The target is a cysteine proteinase inhibitor from Cucumis.

Target sequence: MSSSEIGGYVPCKDPNDPHVKDIAEWAVAEYNKSQGHHLTLVSILKCESQVVAGVNWRLVLKCKDENNGEGNYETVVWEKIWENFRQLITFDHLLT

Starting antibody Fv: VH: EVQLVQSGAEVKKPGASVKVSCKASGYNFTYGLFHWVRQAPGQGLEWIGGILIYFDLTYYRRKFQGRVTMTADTSTSTVYMELSSLRSEDTAVYYCARYGRPSSSSSTVYPYWGQGTLVTVSS VL: DVQVTQSPSSLSASVGDRVTITCRSSQSIDDPRLDTRFSWYLHKPGKAPQLLIYDVSNRASGVPDRFSGSGSGTDFTLTISSLQPEDFATYYCLQSNPLSWTFGQGTKVEIK

Computed backbone of the complex, before any changes:
Amino acid sequence: MSSSEIGGYVPCKDPNDPHVKDIAEWAVAEYNKSQGHHLTLVSILKCESQVVAGVNWRLVLKCKDENNGEGNYETVVWEKIWENFRQLITFDHLLT
Amino acid sequence: EVQLVQSGAEVKKPGASVKVSCKASGYNFTYGLFHWVRQAPGQGLEWIGGILIYFDLTYYRRKFQGRVTMTADTSTSTVYMELSSLRSEDTAVYYCARYGRPSSSSSTVYPYWGQGTLVTVSS
Amino acid sequence: DVQVTQSPSSLSASVGDRVTITCRSSQSIDDPRLDTRFSWYLHKPGKAPQLLIYDVSNRASGVPDRFSGSGSGTDFTLTISSLQPEDFATYYCLQSNPLSWTFGQGTKVEIK
């Protein structure tokens, strides 16, 4: 099956791939650093990818906040895997 | 260091298929982005297509869609290009190229080329 | 479909001459979503293409400073300030992104 098409988000081929976890951990760390937060990744609830010039990862993460317990967050990370490049595009708290 | 070693020259008849291999060394084959380019005698360089291995994502120049298939074997660190329904105008030197960083410490990003594979199509 | 028009298709020159080759693309490299790049290659029969210039104006490692690149948007130029005997070859521009590559038609630089 062609799992990726240009322009749309599709489910990740293997959401349990160690690389997907590495992207998620990296995104949480970048968010903590840029905003002074102290989130810890608990699990990945959803994984999607989009072909661009590289790949956009769209992840729904369960994270633990040191003061507020667990919450859900959505993040988009742009990756050019062949050149070791990542950029945090969005990181949003999902309130419902 | 990235090195690309291609399979040897091939002679084929019209209507047959050819499969050229490109064995890569260097870092992290699974994250590689590989391209195939050819040059027919007296002609310019022509891009055929590419493969982004981790995502199993292939892109072919429209001219070759339906006749070309690109695959990878991570256990041998080898990419393949197969061209079917060969014609005499498919006679060319075929190159693989890997786009990316030469090492994790390098700031430069540009292609690394294989040595080329001559494919001759003749009756 | 990106189209890249390279000119001239051939030229005759003497050692020491200044040589200019141009490429024009149907698509600007300024679109950040495409990660579009522009480069110049030298190609001699029996050898793999040799990168000369990447990202419009940066010389690749080991490339003499007589080679320079310039341009922006859709218009790009390779200049050889003083042609040397080893510079007689065919030159190609390349507009690329991870999803596709488009070569110019090539410029054969021949000895006069």

All structures and outcomes here are computed predictions, and none has been checked by experiment.

The first design makes the substitution L:R33I in CDR-L1 (H: and L: mark the antibody's heavy and light chains, each numbered sequentially, and target residues have no prefix). The original arginine only grazes A53. The design ranks worse, so the starting sequence remains the baseline. Isoleucine is just as marginal against A53, and the direct contacts don't explain the drop.

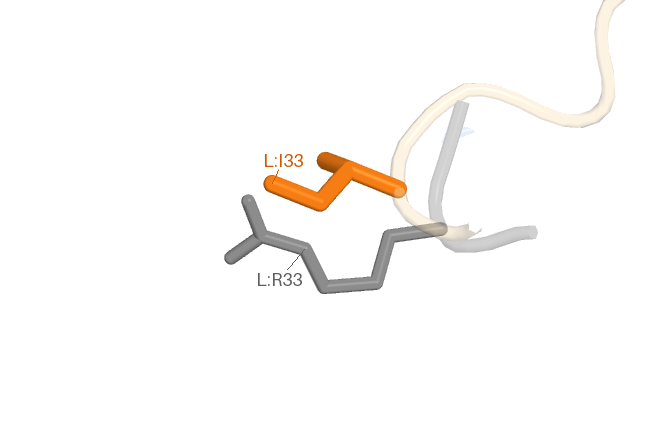
L:R33I, with the old side chain gray and the new one orange; target residues, blue in these close-ups, are too distant to be drawn here. In every panel, a dashed line is a polar contact in that particular model; the text counts only contacts that most of the models share.

In the same loop, L:D35G replaces an aspartate that forms a salt bridge with K80 but also sits near the like-charged E83. This is predicted to be harmful. Glycine holds no steady contact, and the pose shifts, bringing L:R33 against W78 and L:L34 against A53. The salt bridge may be worth more than relief from the repulsion, though glycine could also loosen the loop.

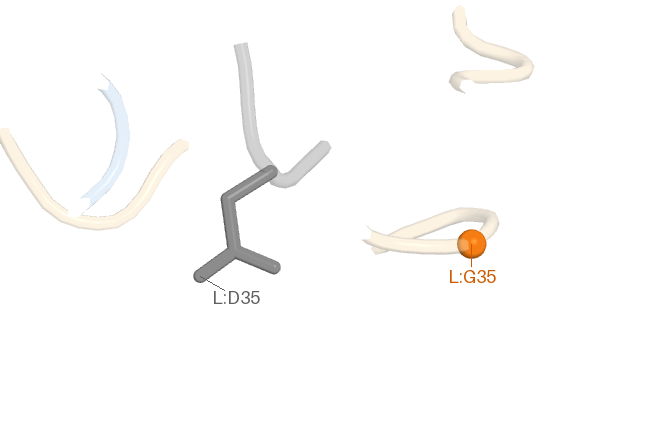
L:D35G, with the old binder laid onto the new pose and no target residue near enough to draw.

L:L99Y changes a CDR-L3 leucine that lightly brushes V51 and V52. The design ranks better and becomes the baseline. Tyrosine rests against these valines and hydrogen-bonds to the backbone of V52 and G54. Its ring probably fills space that leucine leaves open, while its hydroxyl can reach the main chain, the only polar partner on offer in this stretch.

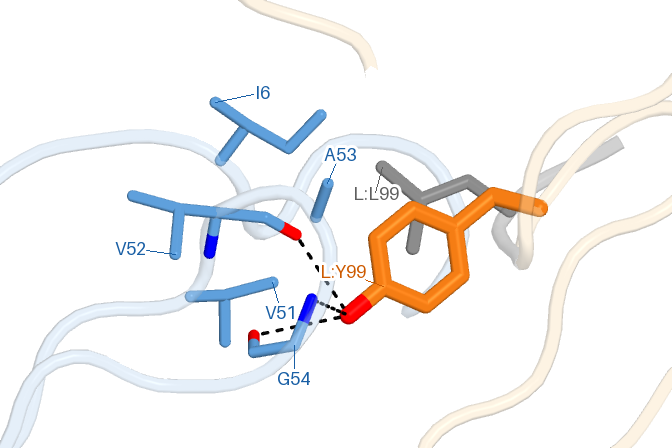
L:L99Y beside target residues I6, V51, V52, A53 and G54.

In CDR-H2, H:D56E lengthens an aspartate that hardly reaches K13. The substitution is predicted to be harmless, ranking about level with the baseline, and is not carried forward. Glutamate makes a salt bridge with K13, while L:P98 loses its contact with A53. These changes may cancel, or a bridge between two flexible side chains may simply be worth little.

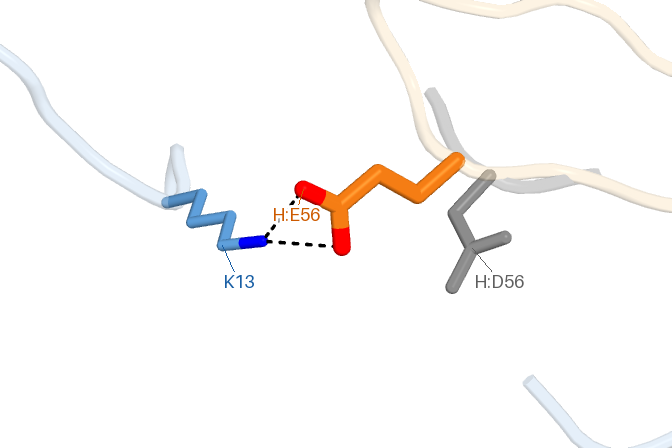
H:D56E and the target's K13.

L:S100I replaces a CDR-L3 serine that has no lasting contact with the target. It is predicted to be helpful and joins L:L99Y in the baseline. Isoleucine lies against M1, and L:L34 now meets I6, although a backbone-to-backbone hydrogen bond between H:R101 and W82 disappears. The likely gain is extra nonpolar contact with the target's N-terminal segment.

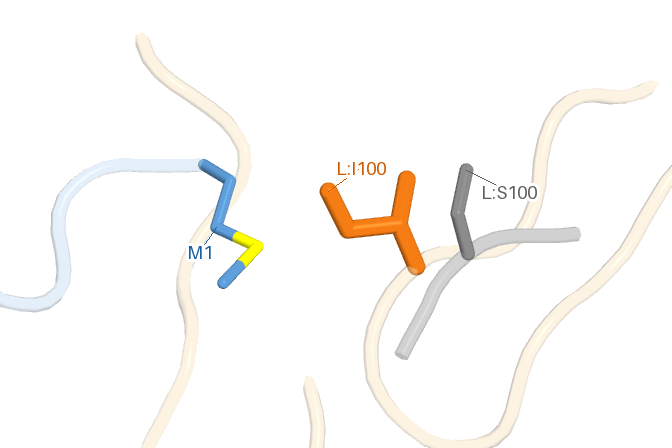
L:S100I next to the target's M1.

Also in CDR-L3, L:P98M swaps out a proline nestled against A53 and W82. The result ranks far worse. Methionine touches the same residues, but L:Y99 loses its hydrogen bond to G54, and L:L34 leaves I6. Proline restricts the backbone, so it plausibly holds the loop in a shape that positions the neighbouring tyrosine, something a flexible methionine would do poorly.

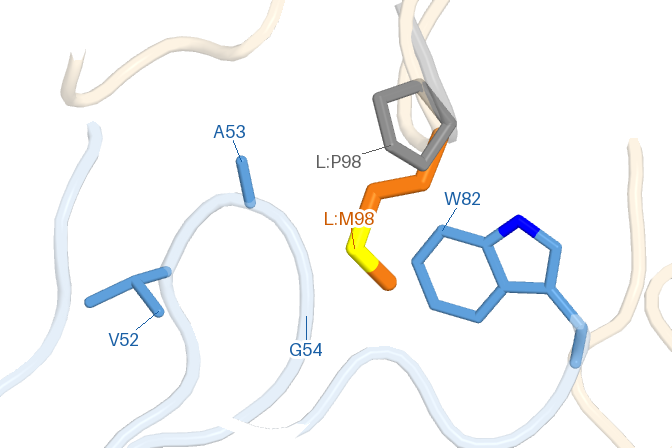
L:P98M with V52, A53, G54 and W82 of the target.

H:R101E reverses the charge of a CDR-H3 arginine that lies along E83 and hydrogen-bonds to its backbone. The substitution is predicted to be very harmful. Glutamate finds no stable partner, and the pose moves: H:P102 meets W82, while L:L34 and L:P98 come away from I6 and A53, respectively. A carboxylate cannot replace arginine as a hydrogen-bond donor, and it is probably repelled by E83 as well.

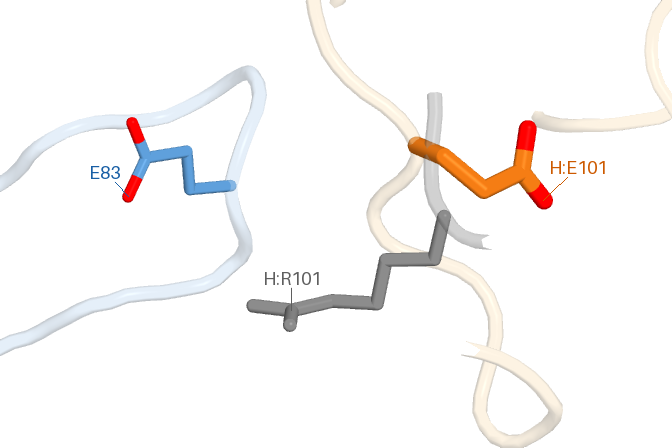
H:R101E shown with target residue E83.

In CDR-H1, H:L33Q puts a polar amide in place of a leucine that sits against W82. This design ranks far worse than the baseline. No reliable pose emerges, so there are no new contacts to interpret. A reasonable guess is that glutamine disrupts the hydrophobic surroundings of the tryptophan, which also include H:L52, H:Y99 and L:P98.

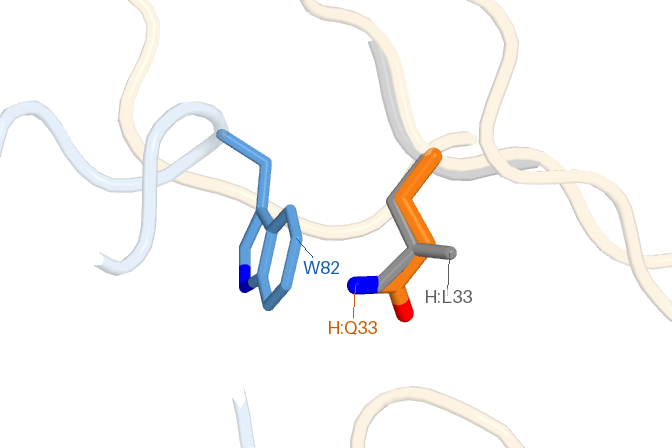
H:L33Q and the target's W82.

L:R33G removes the side chain of the CDR-L1 arginine that skims A53. It is predicted to be strongly harmful. Glycine keeps only a faint contact with A53, and L:L34 next door loses I6. Since the arginine does so little directly, it may instead support the loop's conformation, which glycine would leave much freer to move.

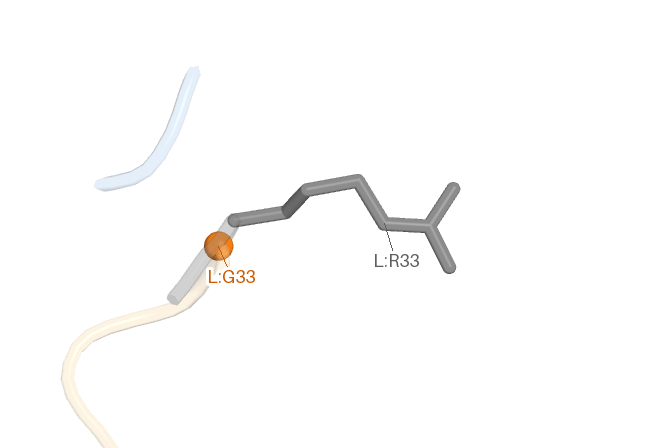
L:R33G, with no target residue close enough to appear.

H:Y59N shrinks a CDR-H2 tyrosine that makes only glancing contact with I6 and V51. The design ranks much worse. Asparagine just reaches M1, and in the shifted pose H:F55 gains a backbone hydrogen bond to K13, while L:L34 loses I6 and L:P98 loses A53. The aromatic ring may act as a brace for the interface despite touching the target so lightly.

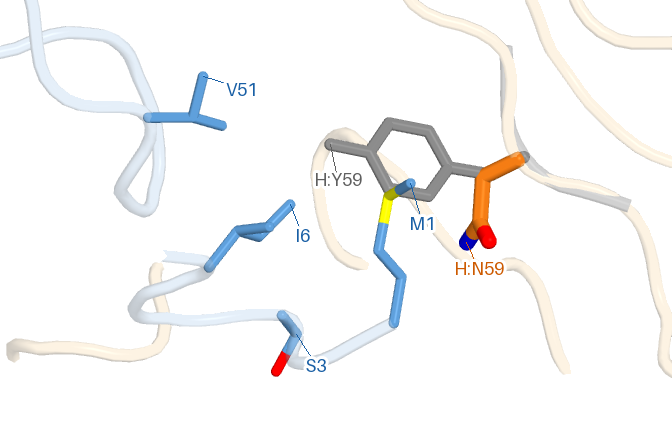
H:Y59N with target residues M1, S3, I6 and V51.

L:Y99F takes the hydroxyl off the CDR-L3 tyrosine, which in the current baseline contacts I6, V51 and V52 and hydrogen-bonds to the backbone of V52 and G54. It ranks worse. Phenylalanine settles against V51, A53 and G54 without those hydrogen bonds. Elsewhere, H:Y31 loses its bond to H19, and L:L34 parts from I6. With leucine and phenylalanine each ranking below tyrosine, the hydroxyl appears to contribute something that hydrophobic bulk alone does not.

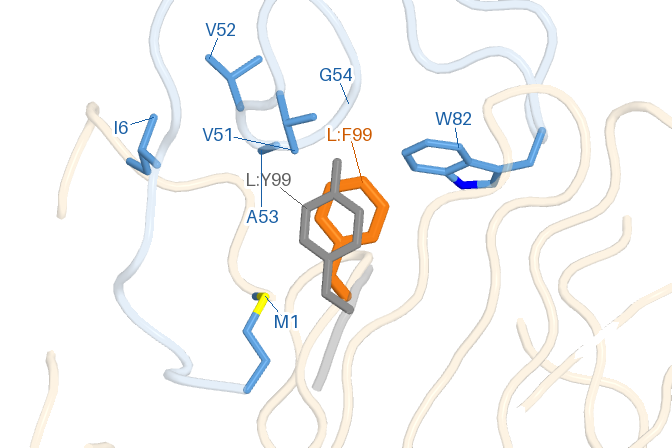
L:Y99F among the target's M1, I6, V51, V52, A53, G54 and W82.

In CDR-H1, H:Y31D replaces a tyrosine that hydrogen-bonds to H19 and leans on I81. The prediction is that this is very harmful. Aspartate still touches I81, but the bond to H19 is gone, as is the contact of L:L34 with I6. It is probably too short to reach the histidine, and its charge makes it a poor neighbour for isoleucine.

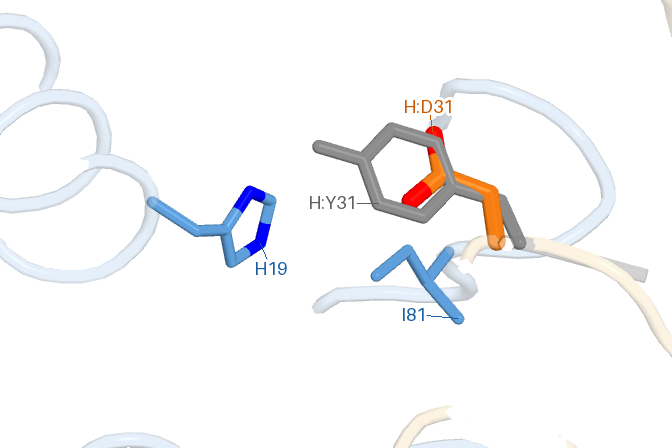
H:Y31D with H19 and I81 of the target.

H:Y99W enlarges the CDR-H3 tyrosine that rests against W82. The design ranks worse than the baseline. The new tryptophan keeps the W82 contact, but on the light chain L:Y99 loses its packing against V52 and L:L34 loses I6. The bigger ring may nudge the target enough to loosen its fit against the other chain.

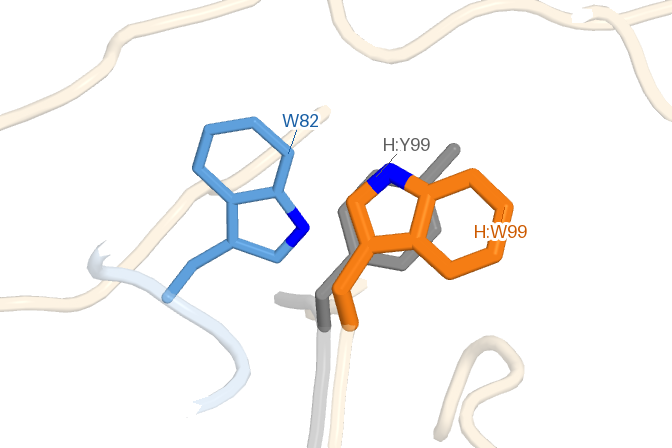
H:Y99W alongside the target's W82.

H:L33V shortens the CDR-H1 leucine that contacts W82 while keeping it hydrophobic. It ranks far worse. Valine still meets W82, and L:L34 picks up M1, but H:L52 loses W82 and L:P98 loses A53. Taken with the glutamine result, this suggests that the site depends on leucine's length and shape as well as its nonpolar character.

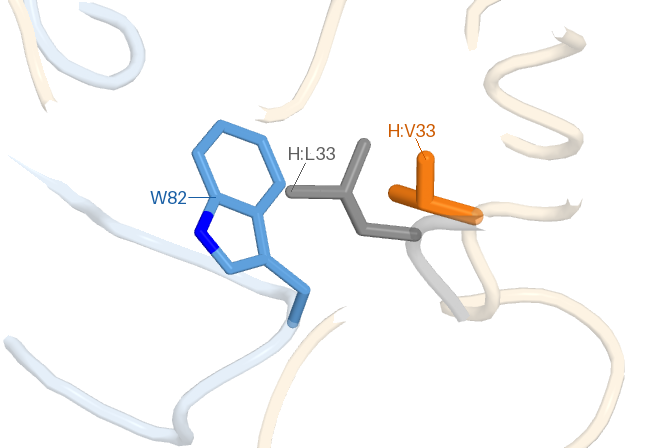
H:L33V shown with target residue W82.

L:R33L puts leucine in place of the CDR-L1 arginine on the fringe of A53. This substitution is predicted to be harmful. Leucine likewise scarcely reaches A53, and L:L34 loses I6. Isoleucine, glycine and leucine all fall short here, so arginine's charge or its influence on the loop may matter, although the contacts cannot tell us which.

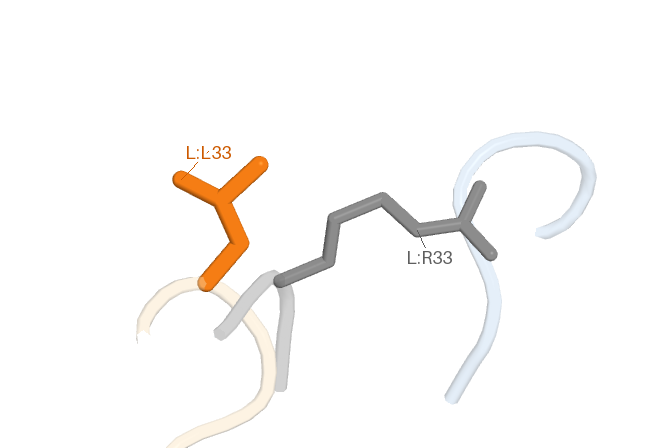
L:R33L, with no target residue within drawing range.

The best design overall carries L:L99Y and L:S100I. It ranks far better than the start, and its interface is predicted with confidence.

Final sequence: VH: EVQLVQSGAEVKKPGASVKVSCKASGYNFTYGLFHWVRQAPGQGLEWIGGILIYFDLTYYRRKFQGRVTMTADTSTSTVYMELSSLRSEDTAVYYCARYGRPSSSSSTVYPYWGQGTLVTVSS VL: DVQVTQSPSSLSASVGDRVTITCRSSQSIDDPRLDTRFSWYLHKPGKAPQLLIYDVSNRASGVPDRFSGSGSGTDFTLTISSLQPEDFATYYCLQSNPYIWTFGQGTKVEIK

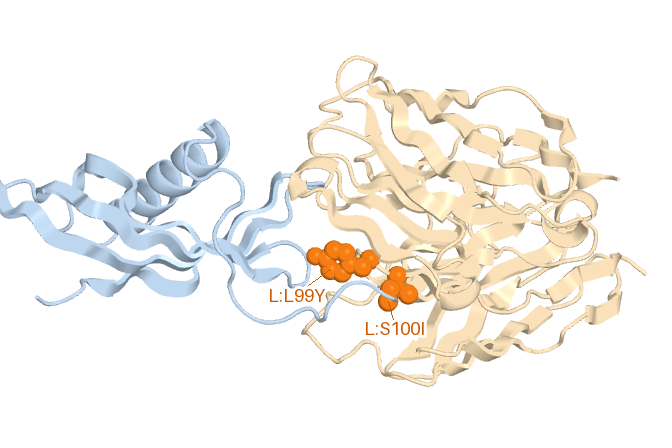
The whole final complex, with the target pale blue, the binder pale orange and the side chains that differ from the start as orange spheres.

For this target, the predictions favor a closely fitted hydrophobic pocket around W82, built from H:L33, H:L52, H:Y99 and L:P98. Next to it, they place H:R101 and H:V109 against E83, with salt bridges from L:R37 to E83 and from L:D35 to K80. Tyrosines suit the places where nonpolar surface adjoins a hydrogen-bond partner: H:Y31 spans I81 and H19, and L:Y99 covers V51 and V52 while bonding to the nearby backbone. The N-terminal segment favors aliphatic side chains, with L:I100 on M1 and L:L34 on I6. In the modelled complex, H:Y54 also bonds to D17 and, with H:F55 and H:L57, covers the strand residues W57, V55 and V51, though these positions are untested.

The predictions argue against making the W82 pocket residues smaller, bulkier or more polar, putting an acid at H:101, or giving up the K80 salt bridge or the hydrogen bonds of H:Y31 and L:Y99. They also favor keeping L:P98, L:R33 and H:Y59, which may shape the binding loops. The latter two hardly touch the target, yet every replacement tried for them is predicted to be harmful.